The starting design is an antibody Fv modelled against a 4,5-dioxygenase from Pseudomonadota. Its heavy chain (HC) rests on strand and loop residues of the target, while its light chain (LC) spans a loop and the C-terminal end.

Target sequence: MIPADPARRSGESPAVESWHAHVYFDAATRDAAWALRERIVATFGAAMQMGRFHERPVGPHPRWSYQVAFKPEEFARIATWLALHHDGLDVFLHPNTGDALTDHRDRAIWIGRSHVLDLAVLGG

Starting design: VH: QVQLVQSGAEVKKPGASVKVSCKASGYTFTNYYINWMRQAPGQGLEWMGWIDPWVASTKYADKFQGRVTFTLDTSISTAYMELSRLRSDDTAVYYCARYSHEEYLVDYWGQGTLVTVSS VL: DVVMTQSPLSLPVTLGQPASISCRSSQSLLLSNGDNLLHWYLQKPGQSPQLLIYKASNRASGVPDRFSGSGSGTDFTLKISRVEAEDVGVYYCMQTFRQPKTFGQGTKLEIK

The two are predicted to dock like this:
């Protein structure tokens, strides 16, 4: 395995290994977020990997959240579904390319309102 | 209940390669990263990198880049670490460990695999 | 790289007495959510490391309450209120804030 290609900095597109969608919520929207979580699992099953239901900010995320991980071939189906069914909850999507800082800072897709991330943990 | 069971000790000559296995049980293998560490005799611990079993993505510490490869066989919940072009200073106990990326936490370690590199 | 510095490196202790181990990082390990990404492990003789304390102050499952962790940012402490024979081994702190993940040098606890 060769180290990350320096040409990524020269404009070549890195490979997207997976996507994460983070569904943001808070104490007031907890029940709606859980209900949406159940619908995501029922709709997509093995096509995605469901993370834990965090009732506190974790990692770079400024809100309570849970993660939906999926492979690039599922992007069109899952992102479209989330756009139509997010029930007013904000959703942060980012690719995973091996450069976590760039993926979260420069390659974000937001359904609903955007939020300011805590990028400090992503520098390593 | 969580267990990581590693392959047995190996004796290698300089220039050879070694491949250490790490079989996971007691949890959903693809939900956690596998980290690899090593510990030279009488020395401290050194992080070598990780592999994400969900998509087979890897990160290698710069020191090992170009010499180490992490691979998987998800059908048997097993991770592998291969270190090439071995030198005597690669003599160490090699560990796999479960890593929660969401919690930034290494929680369970394999029993270790001694790799001895000598002529 | 984040440098983790432990002191002391050798810690002889009389059975039943307290012990304290310091770990200092070259940069803050504190996230905005209040988590410190600093963890403590014990490696007993002939064994692999086992998790004692995670995120500075949380005891792992099955760890006796005589072990406690404290500190924030760059300065962290592991305390054992009354040392027992089974506490012998090498204690390591580890940061998971930045890659490469790094460990302190280890503190060898011995019964004197």
């Amino acid at each position: 395995m060769i180290p990350a290609d320096p040409a990524r900095r020269s404009g070549e597109s890195p490979a997207v290994e997976s996507w994460h969608a983070h569904v943001y919520f808070d104490a007031a929207t907890r029940d709606a977020a859980w209900a949406l979580r159940e619908r995501i699992v029922a709709t997509f099953g093995a096509a995605m990997q469901m993370g834990r239901f965090h009732e506190r900010p974790v990692g770079p995320h400024p809100r309570w959240s849970y993660q939906v991980a999926f492979k690039p071939e599922e992007f069109a189906r899952i992102a479209t579904w989330l756009a139509l069914h997010h029930d007013g909850l904000d959703v942060f999507l980012h690719p995973n390319t091996g450069d976590a800082l760039t993926d979260h800072r420069d390659r974000a897709i937001w359904i609903g309102r955007s939020h300011v991330l805590d990028l400090a943990v992503l520098g390593g | 209940q969580v267990q990581l069971v590693q392959s047995g000790a190996e004796v290698k000559k300089p220039g050879a390669s070694v491949k250490v296995s790490c079989k996971a049980s007691g949890y959903t293998f693809t939900n956690y990263y596998i980290n690899w560490m090593r510990q030279a005799p009488g020395q401290g611990l050194e992080w070598m990198g990780w592999i994400d079993p969900w998509v087979a993505s890897t990160k290698y510490a710069d020191k090992f880049q170009g010499r180490v490869t992490f691979t998987l066989d998800t059908s048997i919940s097993t991770a592998y670490m291969e270190l090439s072009r071995l030198r005597s200073d690669d003599t160490a106990v090699y560990y796999c460990a479960r890593y929660s990326h969401e919690e930034y936490l290494v929680d369970y370690w394999g029993q270790g695999t001694l790799v001895t590199v000598s002529s | 790289d984040v440098v983790m510095t432990q002191s002391p490196l050798s810690l002889p202790v009389t059975l039943g007495q307290p012990a304290s181990i310091s770990c200092r990082s070259s940069q803050s390990l504190l996230l905005s959510n209040g988590d410190n990404l600093l963890h403590w492990y014990l490696q007993k003789p002939g064994q692999s490391p086992q998790l004692l304390i995670y995120k500075a102050s949380n005891r792992a499952s099955g760890v006796p309450d005589r072990f406690s962790g404290s500190g924030s940012g760059t300065d962290f402490t592991l305390k054992i209120s009354r040392v027992e024979a089974e506490d012998v081994g090498v204690y390591y702190c580890m940061q998971t804030f930045r890659q490469p993940k790094t460990f302190g040098q280890g503190t060898k606890l011995e019964i004197k």

None of these binders has been made or assayed, so every structure and binding effect is a prediction. Numbering runs sequentially along each chain, and residues marked HC or LC belong to the binder. Each round makes one swap in the template, the best design so far.

LC Asp35 forms a salt bridge with target Arg56. How does threonine in place of LC Asp35 alter the interaction?

Prediction: It is greatly diminished. The variant has no reliable bound arrangement, probably because neutral threonine cannot balance the arginine's charge, which also lies near the positive LC Lys55.

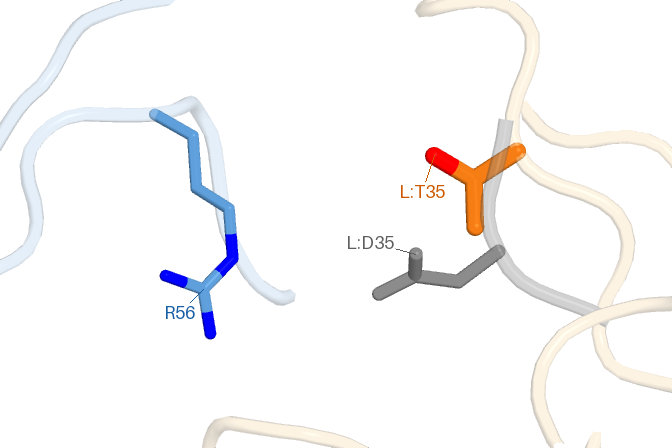
Threonine in place of LC Asp35 near target Arg56, with the old side chain gray, the new one orange and the target blue. Each close-up shows one of several predicted models, with close polar atoms joined by dashes; the description keeps to bonds found in a majority of the models.

HC Thr58 makes no lasting contact with the target. With isoleucine in its place, does the binder hold on any differently?

Prediction: Not really, and the template stays. Isoleucine finds no steady partner either, and the loss of a contact between LC Arg98 and target Gly124 appears to matter little.

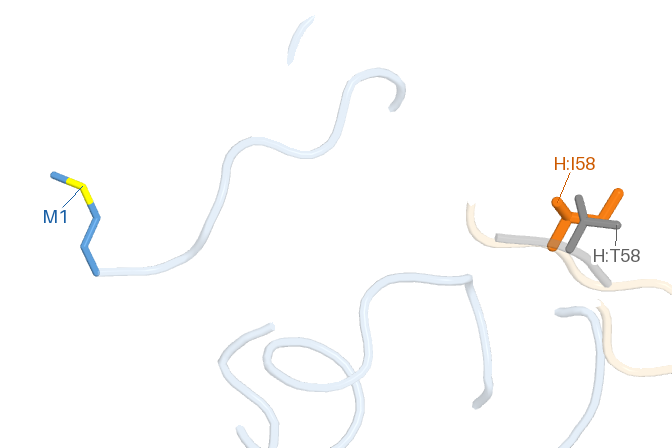
Isoleucine in place of HC Thr58, shown with target Met1.

LC Ser32 lies against target Asp118, hydrogen bonding to it through both backbone and side chain. Does leucine in place of LC Ser32 improve binding, or is it a liability?

Prediction: It improves binding greatly, and this variant becomes the template. Leucine gives up the side-chain hydrogen bond but keeps the backbone one and still rests on target Asp118. Its larger nonpolar surface may cover this spot better, though the contacts alone do not explain so large a gain.

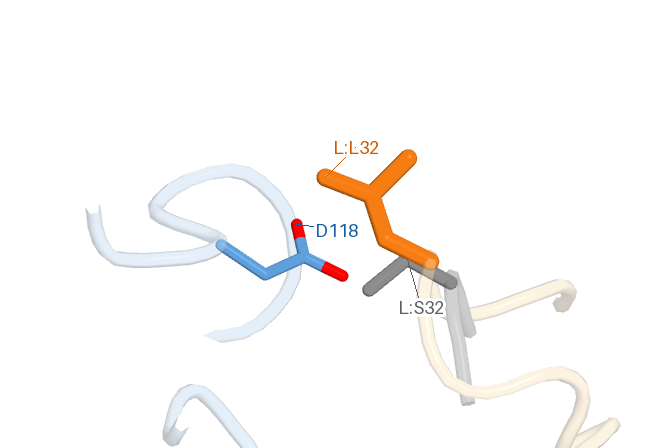
Leucine in place of LC Ser32, beside target Asp118.

HC Glu103 makes a salt bridge with target Arg52. Does arginine in place of HC Glu103 sacrifice binding strength?

Prediction: Yes, a great deal of it. No convincing complex emerges, likely because reversing the charge turns attraction to target Arg52 into repulsion.

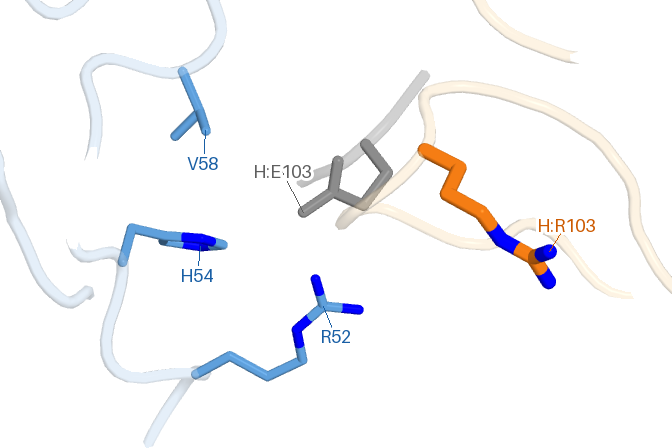
Arginine in place of HC Glu103, laid onto the template's pose with target Arg52, His54 and Val58.

This round returns to LC Asp35, the partner of target Arg56. Is tryptophan in its place something you would regret ordering?

Prediction: Probably, since binding gets much worse. The binder's placement becomes uncertain. Small threonine and bulky tryptophan both fare badly, which points to the missing negative charge as the shared cause.

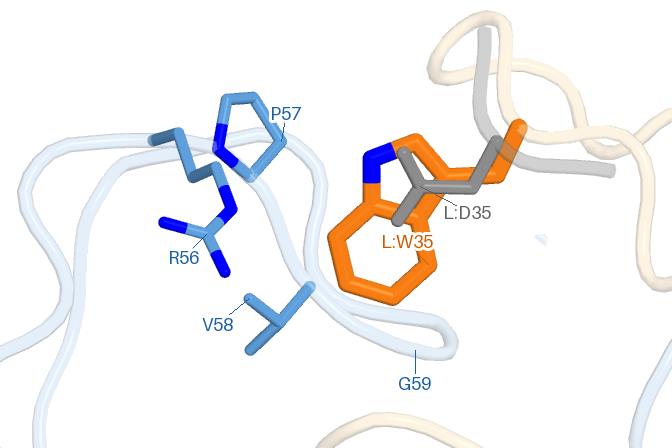
Tryptophan in place of LC Asp35, with target Arg56, Pro57, Val58 and Gly59.

HC Asn31 hydrogen bonds to target Gln49. What does glycine in place of HC Asn31 do to the interaction?

Prediction: The interaction is enhanced, and the glycine joins the template. It only grazes target Gln49 and Arg52, but neighbouring HC Tyr32 now leans on that arginine and hydrogen bonds to it, while the HC Glu103 salt bridge drops out. Removing the side chain may give the loop room or flexibility to bring the tyrosine in.

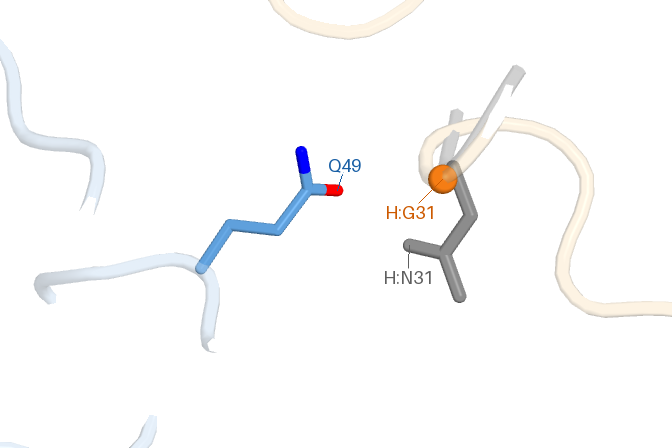
Glycine in place of HC Asn31, beside target Gln49.

LC Arg98 hydrogen bonds to the backbone of target Ala120 and touches target Gly123. If we put leucine in its place, does the binder's hold change?

Prediction: Yes, it loses much of its hold. Leucine touches target Gly123 and Gly124, but its side chain cannot make the hydrogen bond. Farther away, HC Trp54 parts from target Met48 and HC Glu102 loses its bond to the backbone of target Arg52, suggesting that LC Arg98 helps seat the whole binder.

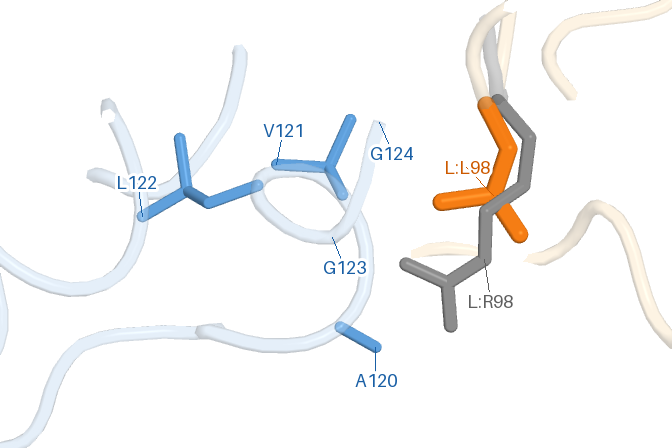
Leucine in place of LC Arg98, with target Ala120 through Gly124.

The template therefore keeps LC Arg98 and its bond to target Ala120. Is serine in place of LC Arg98 an improvement or a liability?

Prediction: It is a serious liability, leaving no dependable binding geometry. Serine can donate a hydrogen bond but is probably too short to make this one. Together, the two swaps suggest a need for arginine's long polar reach, and perhaps its charge.

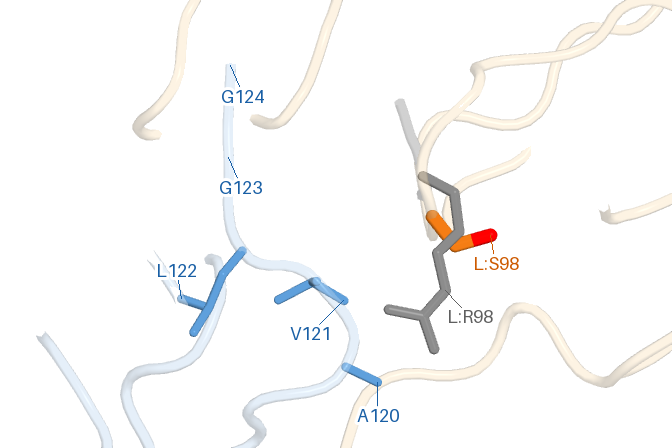
Serine in place of LC Arg98, with target Ala120 through Gly124.

LC Leu32 rests on target Asp118 and bonds to it through the backbone. Does arginine in place of LC Leu32 cost binding strength?

Prediction: No, strength is about the same, and leucine stays in the template. Arginine keeps both contacts and adds a hydrogen bond to the backbone of target Leu117, with no clear benefit. Both residues offer more hydrocarbon surface than serine, which may be what this position rewards.

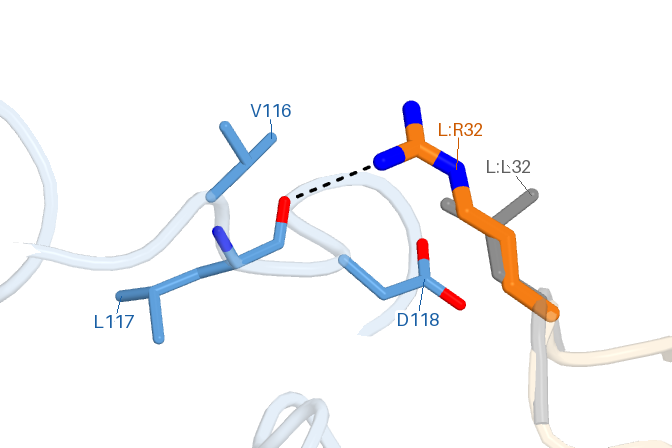
Arginine in place of LC Leu32, with target Val116, Leu117 and Asp118.

LC Leu31 nestles against target Gly59 and Val121. Would you regret ordering isoleucine in its place?

Prediction: Probably, as binding gets worse. Isoleucine touches the same two residues, but HC Glu102 loses its bond to the backbone of target Arg52. The local contacts do not explain the decline, although branching nearer the backbone might shift the fit.

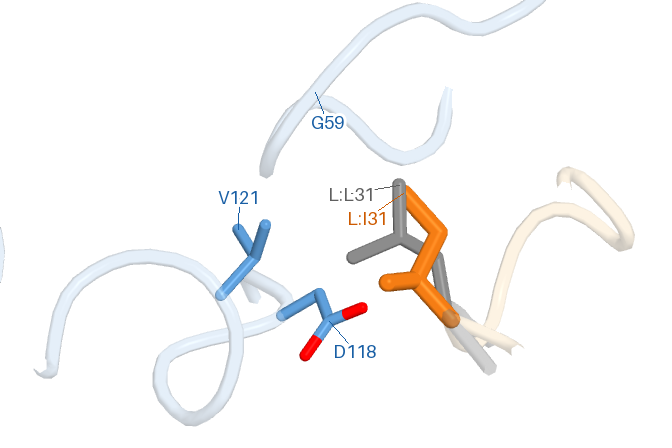
Isoleucine in place of LC Leu31, with target Gly59, Asp118 and Val121.

HC Trp54 spreads across target Met48, Gln49, Ala69, Phe70 and Lys71. How does threonine in place of HC Trp54 affect the interaction?

Prediction: It is sharply diminished, and the variant settles into no clear position. Threonine is probably too small to cover the patch beneath the tryptophan rings.

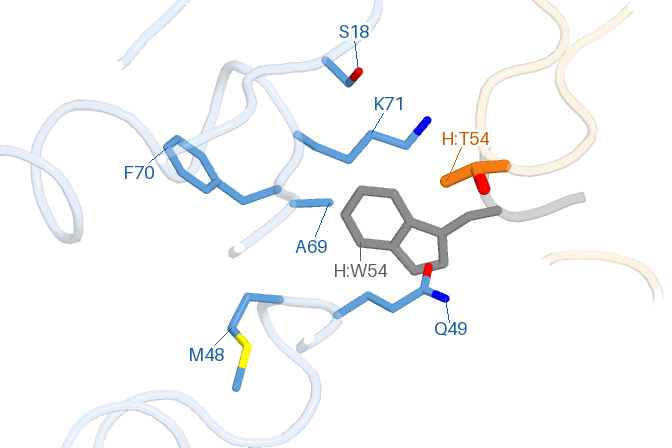
Threonine in place of HC Trp54, with target Ser18, Met48, Gln49 and Ala69 through Lys71.

HC Trp54 still covers that patch in the template. With phenylalanine in its place, does the binder hold on any differently?

Prediction: Yes, it holds on better, and the swap is carried forward. Phenylalanine retains contact with target Gln49, Ala69, Phe70 and Lys71, though not Met48, and HC Tyr32 loses its hydrogen bond to target Arg52. These losses do not explain the gain, but a smaller aromatic ring may fit more comfortably.

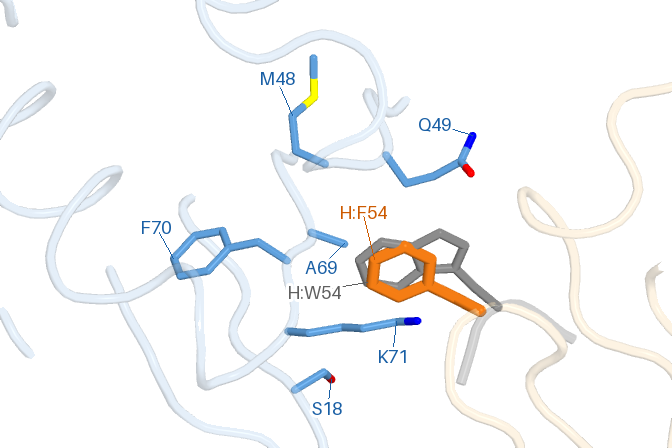
Phenylalanine in place of HC Trp54, with target Ser18, Met48, Gln49 and Ala69 through Lys71.

HC Phe54 now lies on target Gln49 and Ala69 through Lys71. Does alanine in its place help binding, or is it a liability?

Prediction: It is a major liability, with no well-defined complex. Like threonine, alanine lacks the broad, flat face that this patch seems to need.

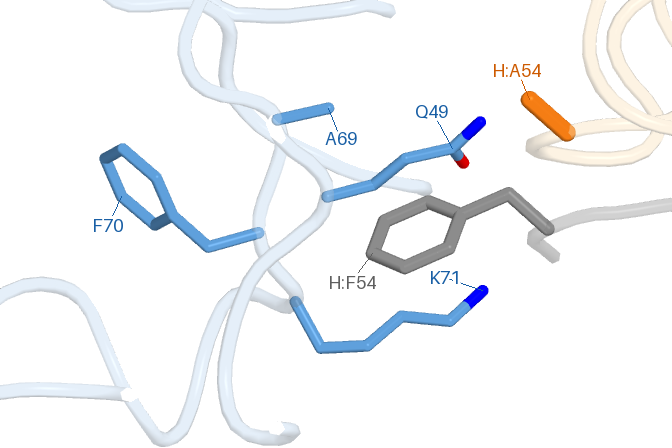
Alanine in place of HC Phe54, with target Gln49, Ala69, Phe70 and Lys71.

HC Val55 tucks against target Glu17, Ser18 and Lys71. Does tyrosine in place of HC Val55 sacrifice binding strength?

Prediction: Yes, heavily. The variant cannot be placed on the target with any certainty, plausibly because tyrosine crowds a space that suits compact valine.

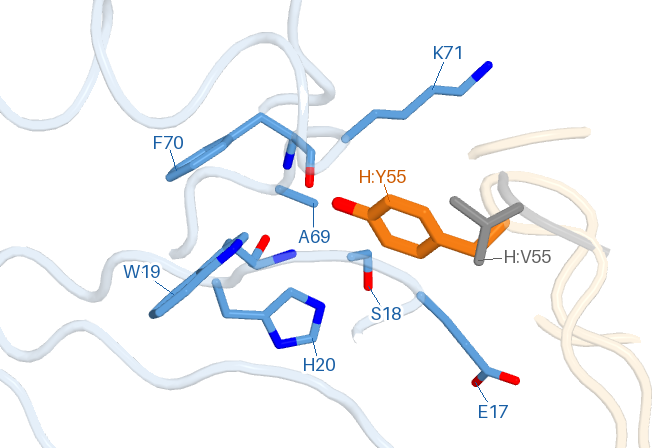
Tyrosine in place of HC Val55, laid onto the template's pose with target Glu17 through His20 and Ala69 through Lys71.

The best design of the series carries LC Leu32, HC Gly31 and HC Phe54, and is predicted to bind far better than the start. Its interface is modelled with confidence and once again includes the salt bridge from HC Glu103 to target Arg52.

Final design: VH: QVQLVQSGAEVKKPGASVKVSCKASGYTFTGYYINWMRQAPGQGLEWMGWIDPFVASTKYADKFQGRVTFTLDTSISTAYMELSRLRSDDTAVYYCARYSHEEYLVDYWGQGTLVTVSS VL: DVVMTQSPLSLPVTLGQPASISCRSSQSLLLLNGDNLLHWYLQKPGQSPQLLIYKASNRASGVPDRFSGSGSGTDFTLKISRVEAEDVGVYYCMQTFRQPKTFGQGTKLEIK

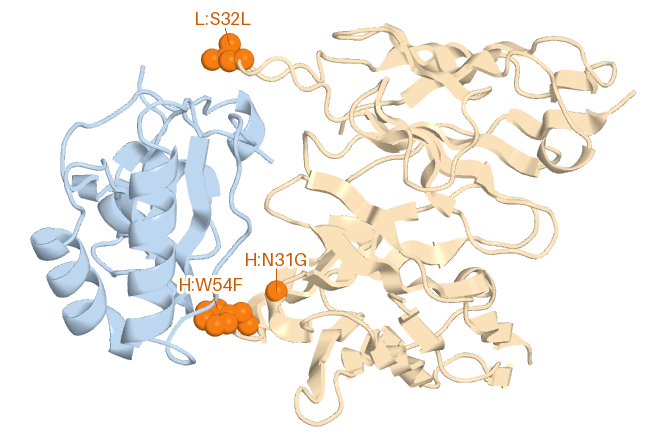
The whole final complex, with the target pale blue, the binder pale orange and the side chains that differ from the start as orange spheres.

Against this target, the predictions favor acidic partners for two loop arginines: LC Asp35 for target Arg56 and HC Glu103 for target Arg52. Near the target's C-terminus, they favor LC Arg98 reaching the backbone of target Ala120, leucine over isoleucine at LC 31, and leucine or arginine over serine at LC 32. On the heavy-chain side, they favor an aromatic ring at HC 54, with phenylalanine ahead of tryptophan, alongside compact valine at HC 55 and glycine over asparagine at HC 31.

The swaps expected to cost most are those that neutralize LC 35, reverse the charge at HC 103, replace the arginine at LC 98, remove the ring at HC 54 or put a bulky ring at HC 55.